The target, a bacterial DUF4258 domain-containing protein: MTDRPIRLTLHALTKLSVLRDHGFALERSLVEQTVRLPERVLAGHGGRWVAQGPLDDERVLRVVYEETIDEIVVVTFYPGKRSRYE

The starting antibody Fv: VH: QVQLVQSGAEVKKPGSSVKVSCKASGYTFTSYLISWVRQAPGQGLEYLGIIWPGDGETNYNEKFKGRVTITADKSTSTAYMELSSLRSEDTAVYYCARDGVVFMPGFDLPYVWGQGTMVTVSS VL: DVVMTQSPLSLPVTLGQPASISCRSSQSFVDEDADSLLYWFQQRPGQSPRRLIYEASNRDSGVPDRFSGSGSGTDFTLKISRVEAEDVGVYYCMQDLYSSWTFGQGTKLEIK

Predicted starting complex, target first:
Amino acid sequence: MTDRPIRLTLHALTKLSVLRDHGFALERSLVEQTVRLPERVLAGHGGRWVAQGPLDDERVLRVVYEETIDEIVVVTFYPGKRSRYE
Amino acid sequence: QVQLVQSGAEVKKPGSSVKVSCKASGYTFTSYLISWVRQAPGQGLEYLGIIWPGDGETNYNEKFKGRVTITADKSTSTAYMELSSLRSEDTAVYYCARDGVVFMPGFDLPYVWGQGTMVTVSS
Amino acid sequence: DVVMTQSPLSLPVTLGQPASISCRSSQSFVDEDADSLLYWFQQRPGQSPRRLIYEASNRDSGVPDRFSGSGSGTDFTLKISRVEAEDVGVYYCMQDLYSSWTFGQGTKLEIK
């Protein structure tokens, strides 16, 4: 339905690059999937949104993004303990 | 060990350009952002811009856009900052820094700063 | 454009006494669970800046527990519970708006 392109900021792209360099298995596709098919979406500060989805058995991935008519911009992302974000 | 080593001090005339180098070691150069900051004598820190050496993408402080150029050479793991049309108020210590990364408790990488390069602009 | 305002700009303190430094942002940049993209740096005389506090309240490794950060939204505070001689220097708050840095003016801490 909504297929606006997803762009990552330099910050978000670099975070993925650094995580890969340290052997942490978190791919860009999971970040994008979390935005497109979230378990929850929450309002953030400054007109931003937080998409939340599974990361593993105990954790969720939280993805902070902005959106316009033309695109979705991933600003940052971080994991969280599932029990904290219910 | 992560280290950023900058080129030596320079004395320049007004209207000229300066190019400061920042050689990185101890980490994967193309994975991290490098920022450039300056500090005029007795004054605070001022951001100039940033580069991702992986693809060369940059972002500049609007105040300096048009006078500053930040580049990276992957083969030597070295970032460069060039400032053109120098004036006396450009006299400062210029720092490079590898940006820190925070992801979760236990994965927190600090900023790493170069030692600074004094650039003096005088007639 | 974001402006970071520090107060005071000069802070003379007696050894062993507390010190408090305020930082105000002209815009809120707090994410709900990344409380802030606000950082505190210390610059000792003749040295490069070093990070003390990340994300408003988290001490960097090796930073003494007498340093603490707090605040959210637009108002942030760095506290030193008992000032020691080695704490002399300039303290900066800094906002990292996802690869765009803005510094406060700095607060010069002096021992009187």

Residues are numbered sequentially along each chain. The site centres on the target helix running from L10 to H22, which the heavy chain meets with all three CDR loops. The light chain reaches H11 on that helix, the strand residues H45, R48, V75 and Y78, and Y85 near the target's end. All structures and effects described here come from computation, and none was measured by experiment.

## Round 1: Two tyrosines

The starting design serves as the current lead. Against it, heavy Y32F + light Y98N has a strongly negative predicted effect. Heavy Y32 rests on target V18, and light Y98 lies against target H11, R48, V75 and T76. The variant cannot be placed reliably. Losing the light-chain ring is a plausible cause, but the two mutations are not separated.

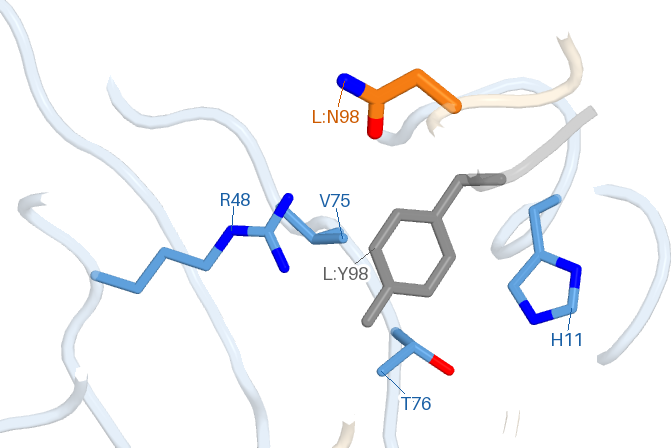
Light Y98N near target H11, R48, V75 and T76, with the old side chain gray, the new one orange and target residues blue. Each close-up shows one of several predicted models, with close polar atoms joined by dashes; only those that persist from model to model count as bonds in the text.

## Round 2: Larger aromatics

For heavy M104W + light S99F, the predicted effect is negative. Tryptophan extends methionine's contacts with target F24 and P79 to residues including L19, L26 and F77, while phenylalanine settles on target L10 and H11. However, heavy F103 loses its packing against target K15 and L19, suggesting that added bulk displaces a neighbour.

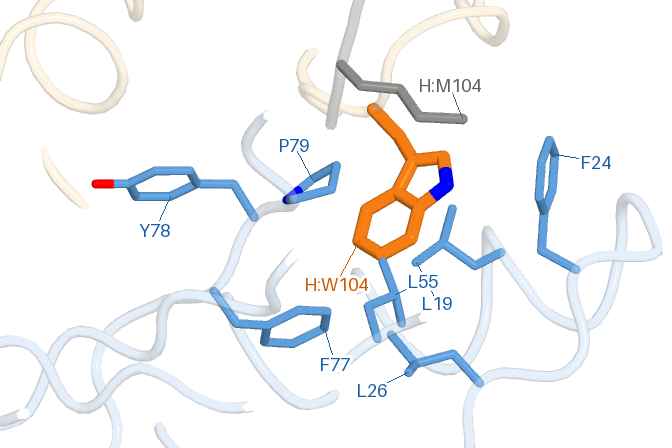
Heavy M104W among target L19, F24, L26, F77 and P79.

## Round 3: Both CDR1 loops

Heavy Y32W + light D31P + light E32D is predicted to have a negative effect. Tryptophan keeps the contact with target V18, proline makes no lasting contact, and light D32 gains backbone hydrogen bonds with target R84 and Y85. Two lost hydrogen bonds may outweigh these: heavy T28 to target D21, and light V30 to target H45.

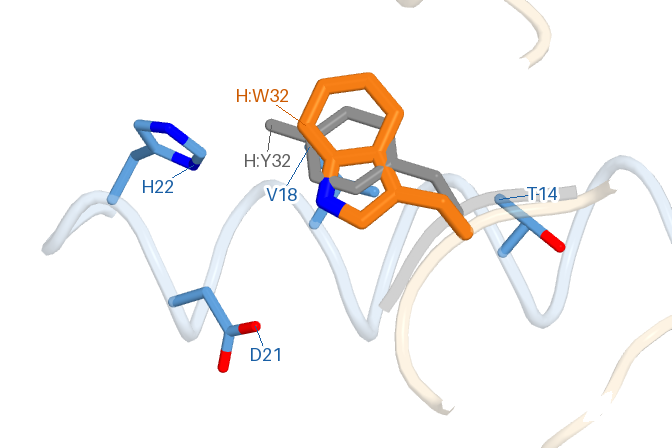
Heavy Y32W beside target T14, V18, D21 and H22.

## Round 4: Threonine and arginine

Heavy L33T + heavy F107R gives a large negative predicted effect. In the current lead, heavy L33 touches target T14, and heavy F107 covers target V18, L19 and H22. No dependable pose emerges, but a charged arginine would be expected to suit that largely nonpolar patch poorly.

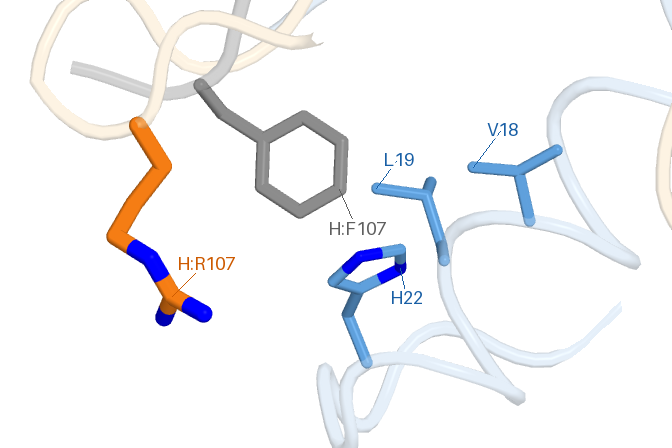
Heavy F107R, laid onto the earlier pose, near target V18, L19 and H22.

## Round 5: Glutamine and tyrosine

With heavy L33Q + light D31Y, the predicted effect is strongly negative. Light D31 only grazes target H45 and V64, whereas heavy L33 sits against target T14. Replacing leucine with a polar amide may be the costlier change, though the variant's placement is too uncertain to tell.

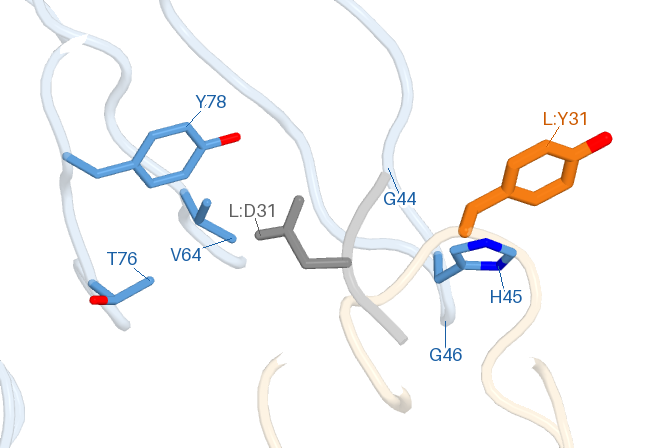
Light D31Y, laid onto the earlier pose, near target H45, V64 and Y78.

## Round 6: Redistributing bulk

The predicted effect of heavy L33F + heavy V101A is strongly negative. The original side chains meet target T14 and V18, respectively, and the variant has no trustworthy pose. Both replacements are nonpolar, which suggests that shape matters along this helix as well as hydrophobicity.

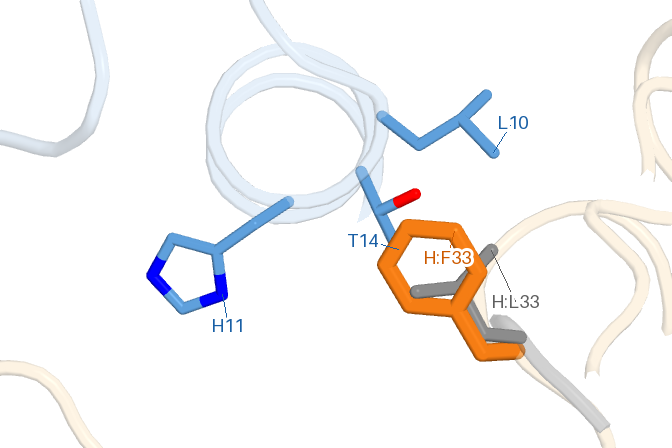
Heavy L33F, laid onto the earlier pose, near target L10, H11 and T14.

## Round 7: A ring and two acids

Heavy F107L + light D31N + light D33I has a negative predicted effect. It removes the ring over target V18, L19 and H22, along with two acids, one beside target Y78 and Y85. Without a reliable model of the new contacts, the cause stays open.

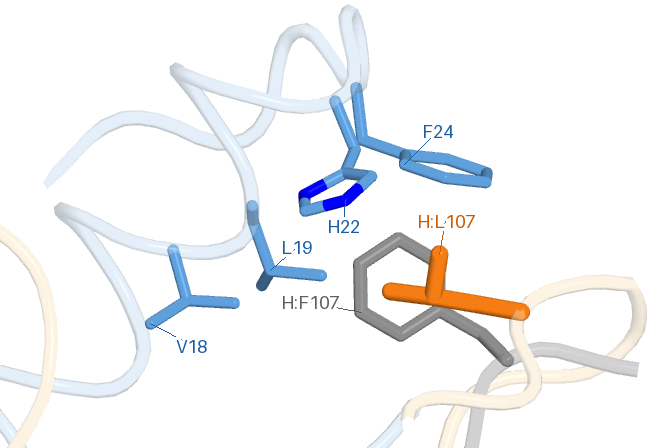
Heavy F107L near target V18, L19, H22 and F24.

## Round 8: Beta-branched side chains

For heavy S31V + heavy V102I + light S99T, the predicted effect is about neutral, and the current lead stays. Heavy V31 adds target S17 and V18 to serine's contact with D21, and heavy I102 gains a backbone hydrogen bond with target K15. Light T99 merely brushes target H11. Losses elsewhere, including the bond from heavy T28 to target D21, may cancel the gains.

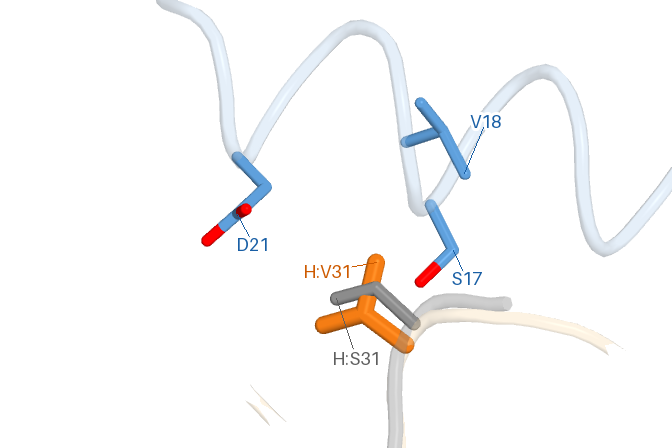
Heavy S31V beside target S17, V18 and D21.

## Round 9: Asparagine and threonine

Heavy S31N + light Y98T produces a strongly negative predicted effect. Heavy S31 originally touches target D21, and the variant's contacts cannot be assigned. As in round 1, a small polar residue replaces light Y98, strengthening the inference that its ring is useful against target H11 and V75.

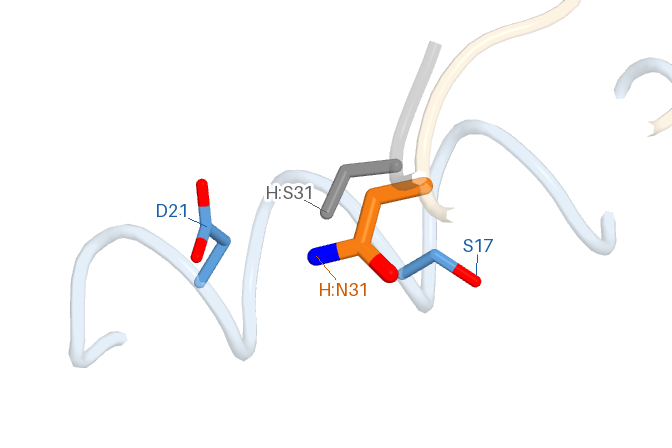
Heavy S31N near target S17 and D21.

## Round 10: Glutamine and valine

The prediction for heavy T28Q + heavy L33V is a large negative effect. The mutations alter a hydrogen-bond partner of target D21 and shorten the side chain on target T14, leaving no credible pose. Every replacement of heavy L33 has fared badly, although always alongside another mutation.

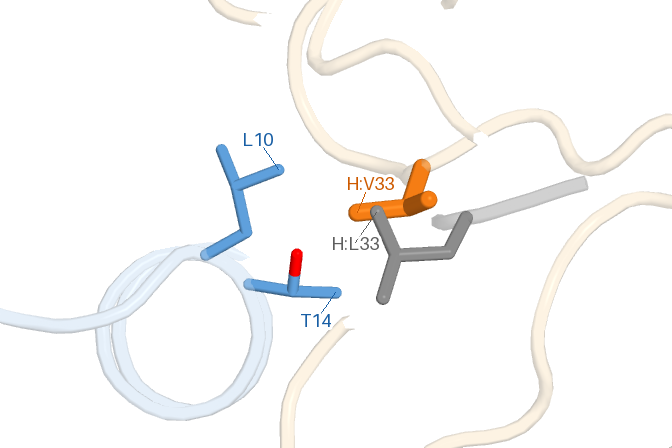
Heavy L33V near target L10 and T14.

## Round 11: Two heavy-chain aromatics

Heavy W52Y + heavy F103I has a positive predicted effect, and both mutations enter the current lead. Where tryptophan lay on target L10 and L13, tyrosine lies on L13 and T14 and hydrogen-bonds to S17. Isoleucine trades phenylalanine's broad contacts, including target L19, F24 and F77, for V18 alone.

Heavy S31 also gains hydrogen bonds to target T14 and D21, while heavy T28 loses its bond to D21. The smaller side chains may let the heavy chain sit better on the helix, but neither mutation can take the credit alone.

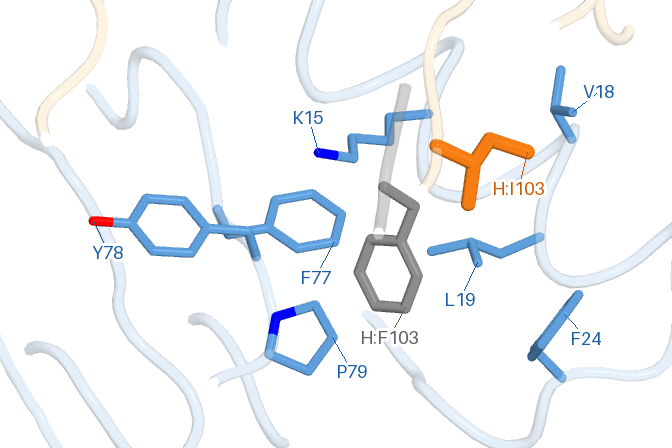
Heavy F103I with target K15, V18, L19, F24 and F77.

## Round 12: Light 31, 33 and 60

Light D31Y + light D33E + light D60S is roughly neutral in predicted effect and is not kept. Light D33 now forms a salt bridge with target R84 and a hydrogen bond with Y85, and glutamate preserves both. Light 31 still only skims target H45, and light 60 has no stable contact either way.

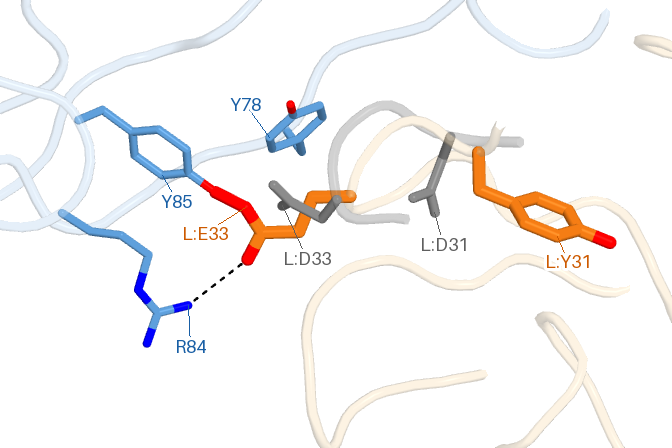
Light D33E + light D31Y with target Y78, R84 and Y85.

## Round 13: Light 31, 33 and 99

With light D31Y + light D33E + light S99D, the predicted effect is positive, and all three join the current lead. Light Y31 now rests on target V64, and light E33 holds target R84 and Y85. Light S99 contacted target L10 and H11; aspartate instead forms a salt bridge with R7, touches T9 and hydrogen-bonds to the backbone of L10. Light Y98 gains a bond between its backbone and that of target H11.

Round 12 shares the first two mutations, so the comparison points to light S99D and its charge pairing, though it may depend on its partners.

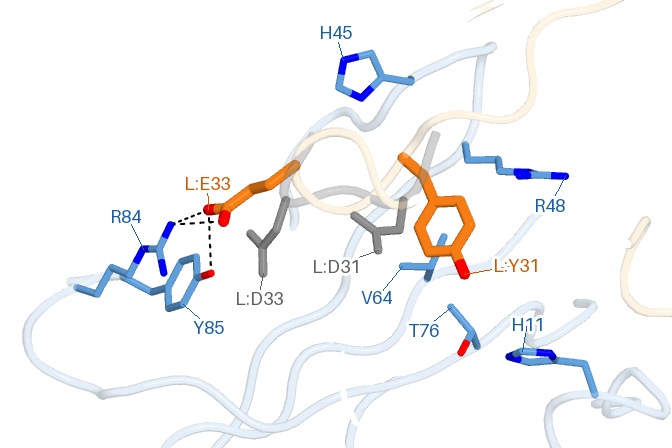
Light D33E + light D31Y with target H45, V64, R84 and Y85.

## Round 14: Two methionines

The predicted effect of heavy S31M + light E32M is strongly negative. Heavy M31 touches target D21 but lacks serine's hydrogen bonds to T14, S17 and D21. Light M32 draws closer to target Y78, while light Y98 loses its backbone bond to target H11. The added packing seems a poor exchange for these polar contacts.

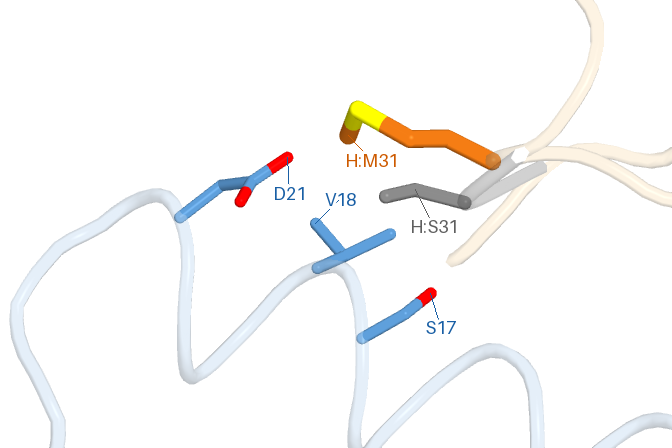
Heavy S31M beside target S17, V18 and D21.

## Round 15: Isoleucine and phenylalanine

Heavy E57I + light Y31F brings a large negative predicted effect. Phenylalanine keeps the contact with target V64, but isoleucine hardly reaches target L10, where glutamate rested. Heavy S31 also loses its backbone bonds with target T14 and S17, suggesting a shift along the helix.

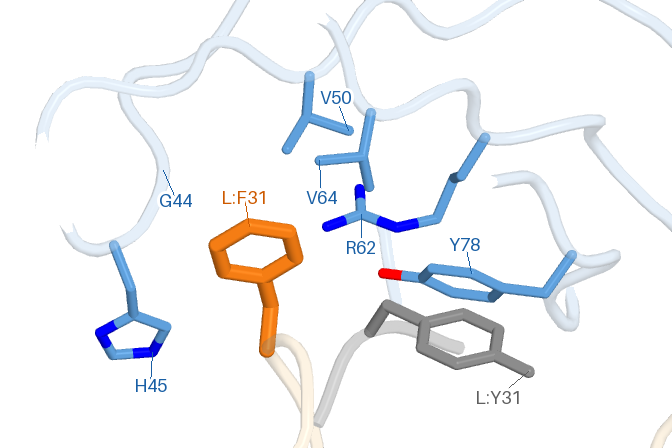
Light Y31F near target H45, R62 and V64, with the old binder laid onto the new pose.

## Round 16: Moving a charge

For light F29E + light E33N, the predicted effect is negative. Light E29 turns a glancing contact with target R48 into a salt bridge, but light N33 lets go of target R84 and Y85. The new charge pair apparently cannot make up for the old interactions.

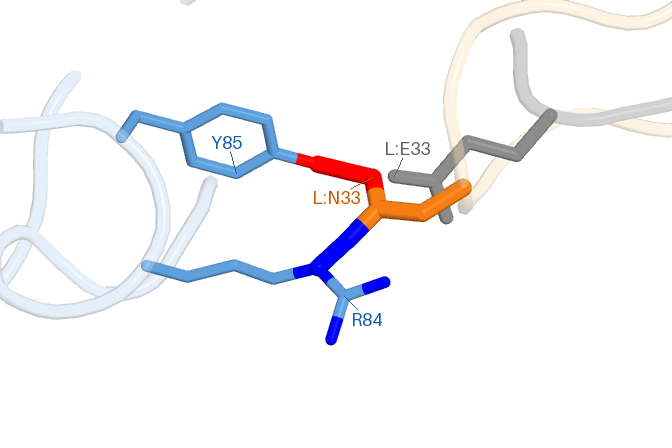
Light E33N near target R84 and Y85.

## Round 17: Changes in three loops

Heavy Y52F + heavy V102P + light E32D has a strongly negative predicted effect. Phenylalanine retains tyrosine's packing but cannot hydrogen-bond to target S17. Proline gains contact with target H11, and light D32 pairs with target R84. Meanwhile, heavy S31 loses its backbone bonds with target T14 and S17, and heavy V101 leaves target V18. The missing hydroxyl or a loop constrained by proline could be responsible.

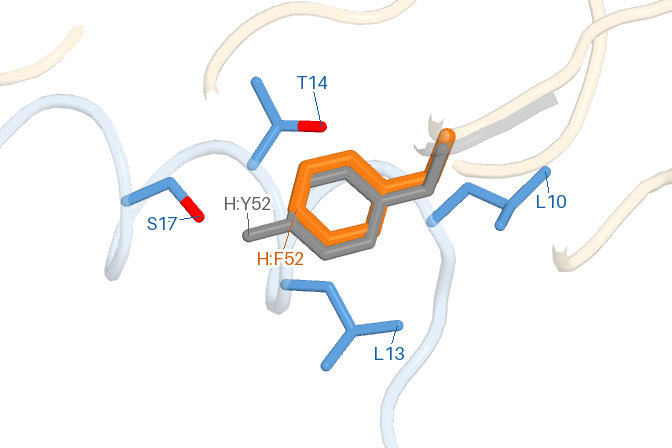
Heavy Y52F beside target L10, L13, T14 and S17.

## The resulting design

The best design overall comes from round 13: VH: QVQLVQSGAEVKKPGSSVKVSCKASGYTFTSYLISWVRQAPGQGLEYLGIIYPGDGETNYNEKFKGRVTITADKSTSTAYMELSSLRSEDTAVYYCARDGVVIMPGFDLPYVWGQGTMVTVSS VL: DVVMTQSPLSLPVTLGQPASISCRSSQSFVYEEADSLLYWFQQRPGQSPRRLIYEASNRDSGVPDRFSGSGSGTDFTLKISRVEAEDVGVYYCMQDLYDSWTFGQGTKLEIK

It carries heavy W52Y + heavy F103I + light D31Y + light D33E + light S99D. Their predicted effect relative to the start is strongly positive, and the interface is modelled with moderate confidence.

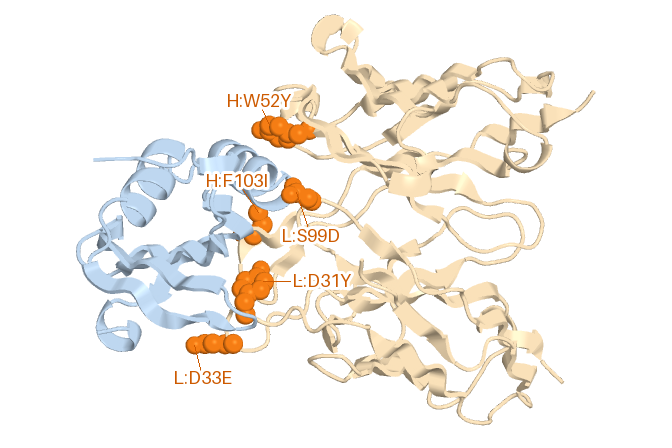
The final complex, with the target pale blue, the binder pale orange and side chains that differ from the start as orange spheres.

## What the target wants

Along the target helix, the predictions favor close packing combined with hydrogen bonds. Serine at heavy 31 bonds to target T14, S17 and D21, tyrosine at heavy 52 reaches S17, and leucine at heavy 33 fits against L10 and T14. Heavy E57 supports the contact with target L10, while heavy Y32 and V101 cover target V18. Isoleucine suffices at heavy 103 alongside heavy Y52.

On the light chain, they favor acids at 33 and 99, facing target R84 and R7, and tyrosine at 98 against target H11 and V75. Tyrosine at light 31 is accommodated on target V64.

Because mutations were tested in groups, the cautions are inferences: avoid replacing heavy L33 or F107, shrinking light Y98, neutralizing light 33, or trading hydrogen bonds to the helix for nonpolar bulk. A side chain that touches more of this target does not necessarily improve predicted binding.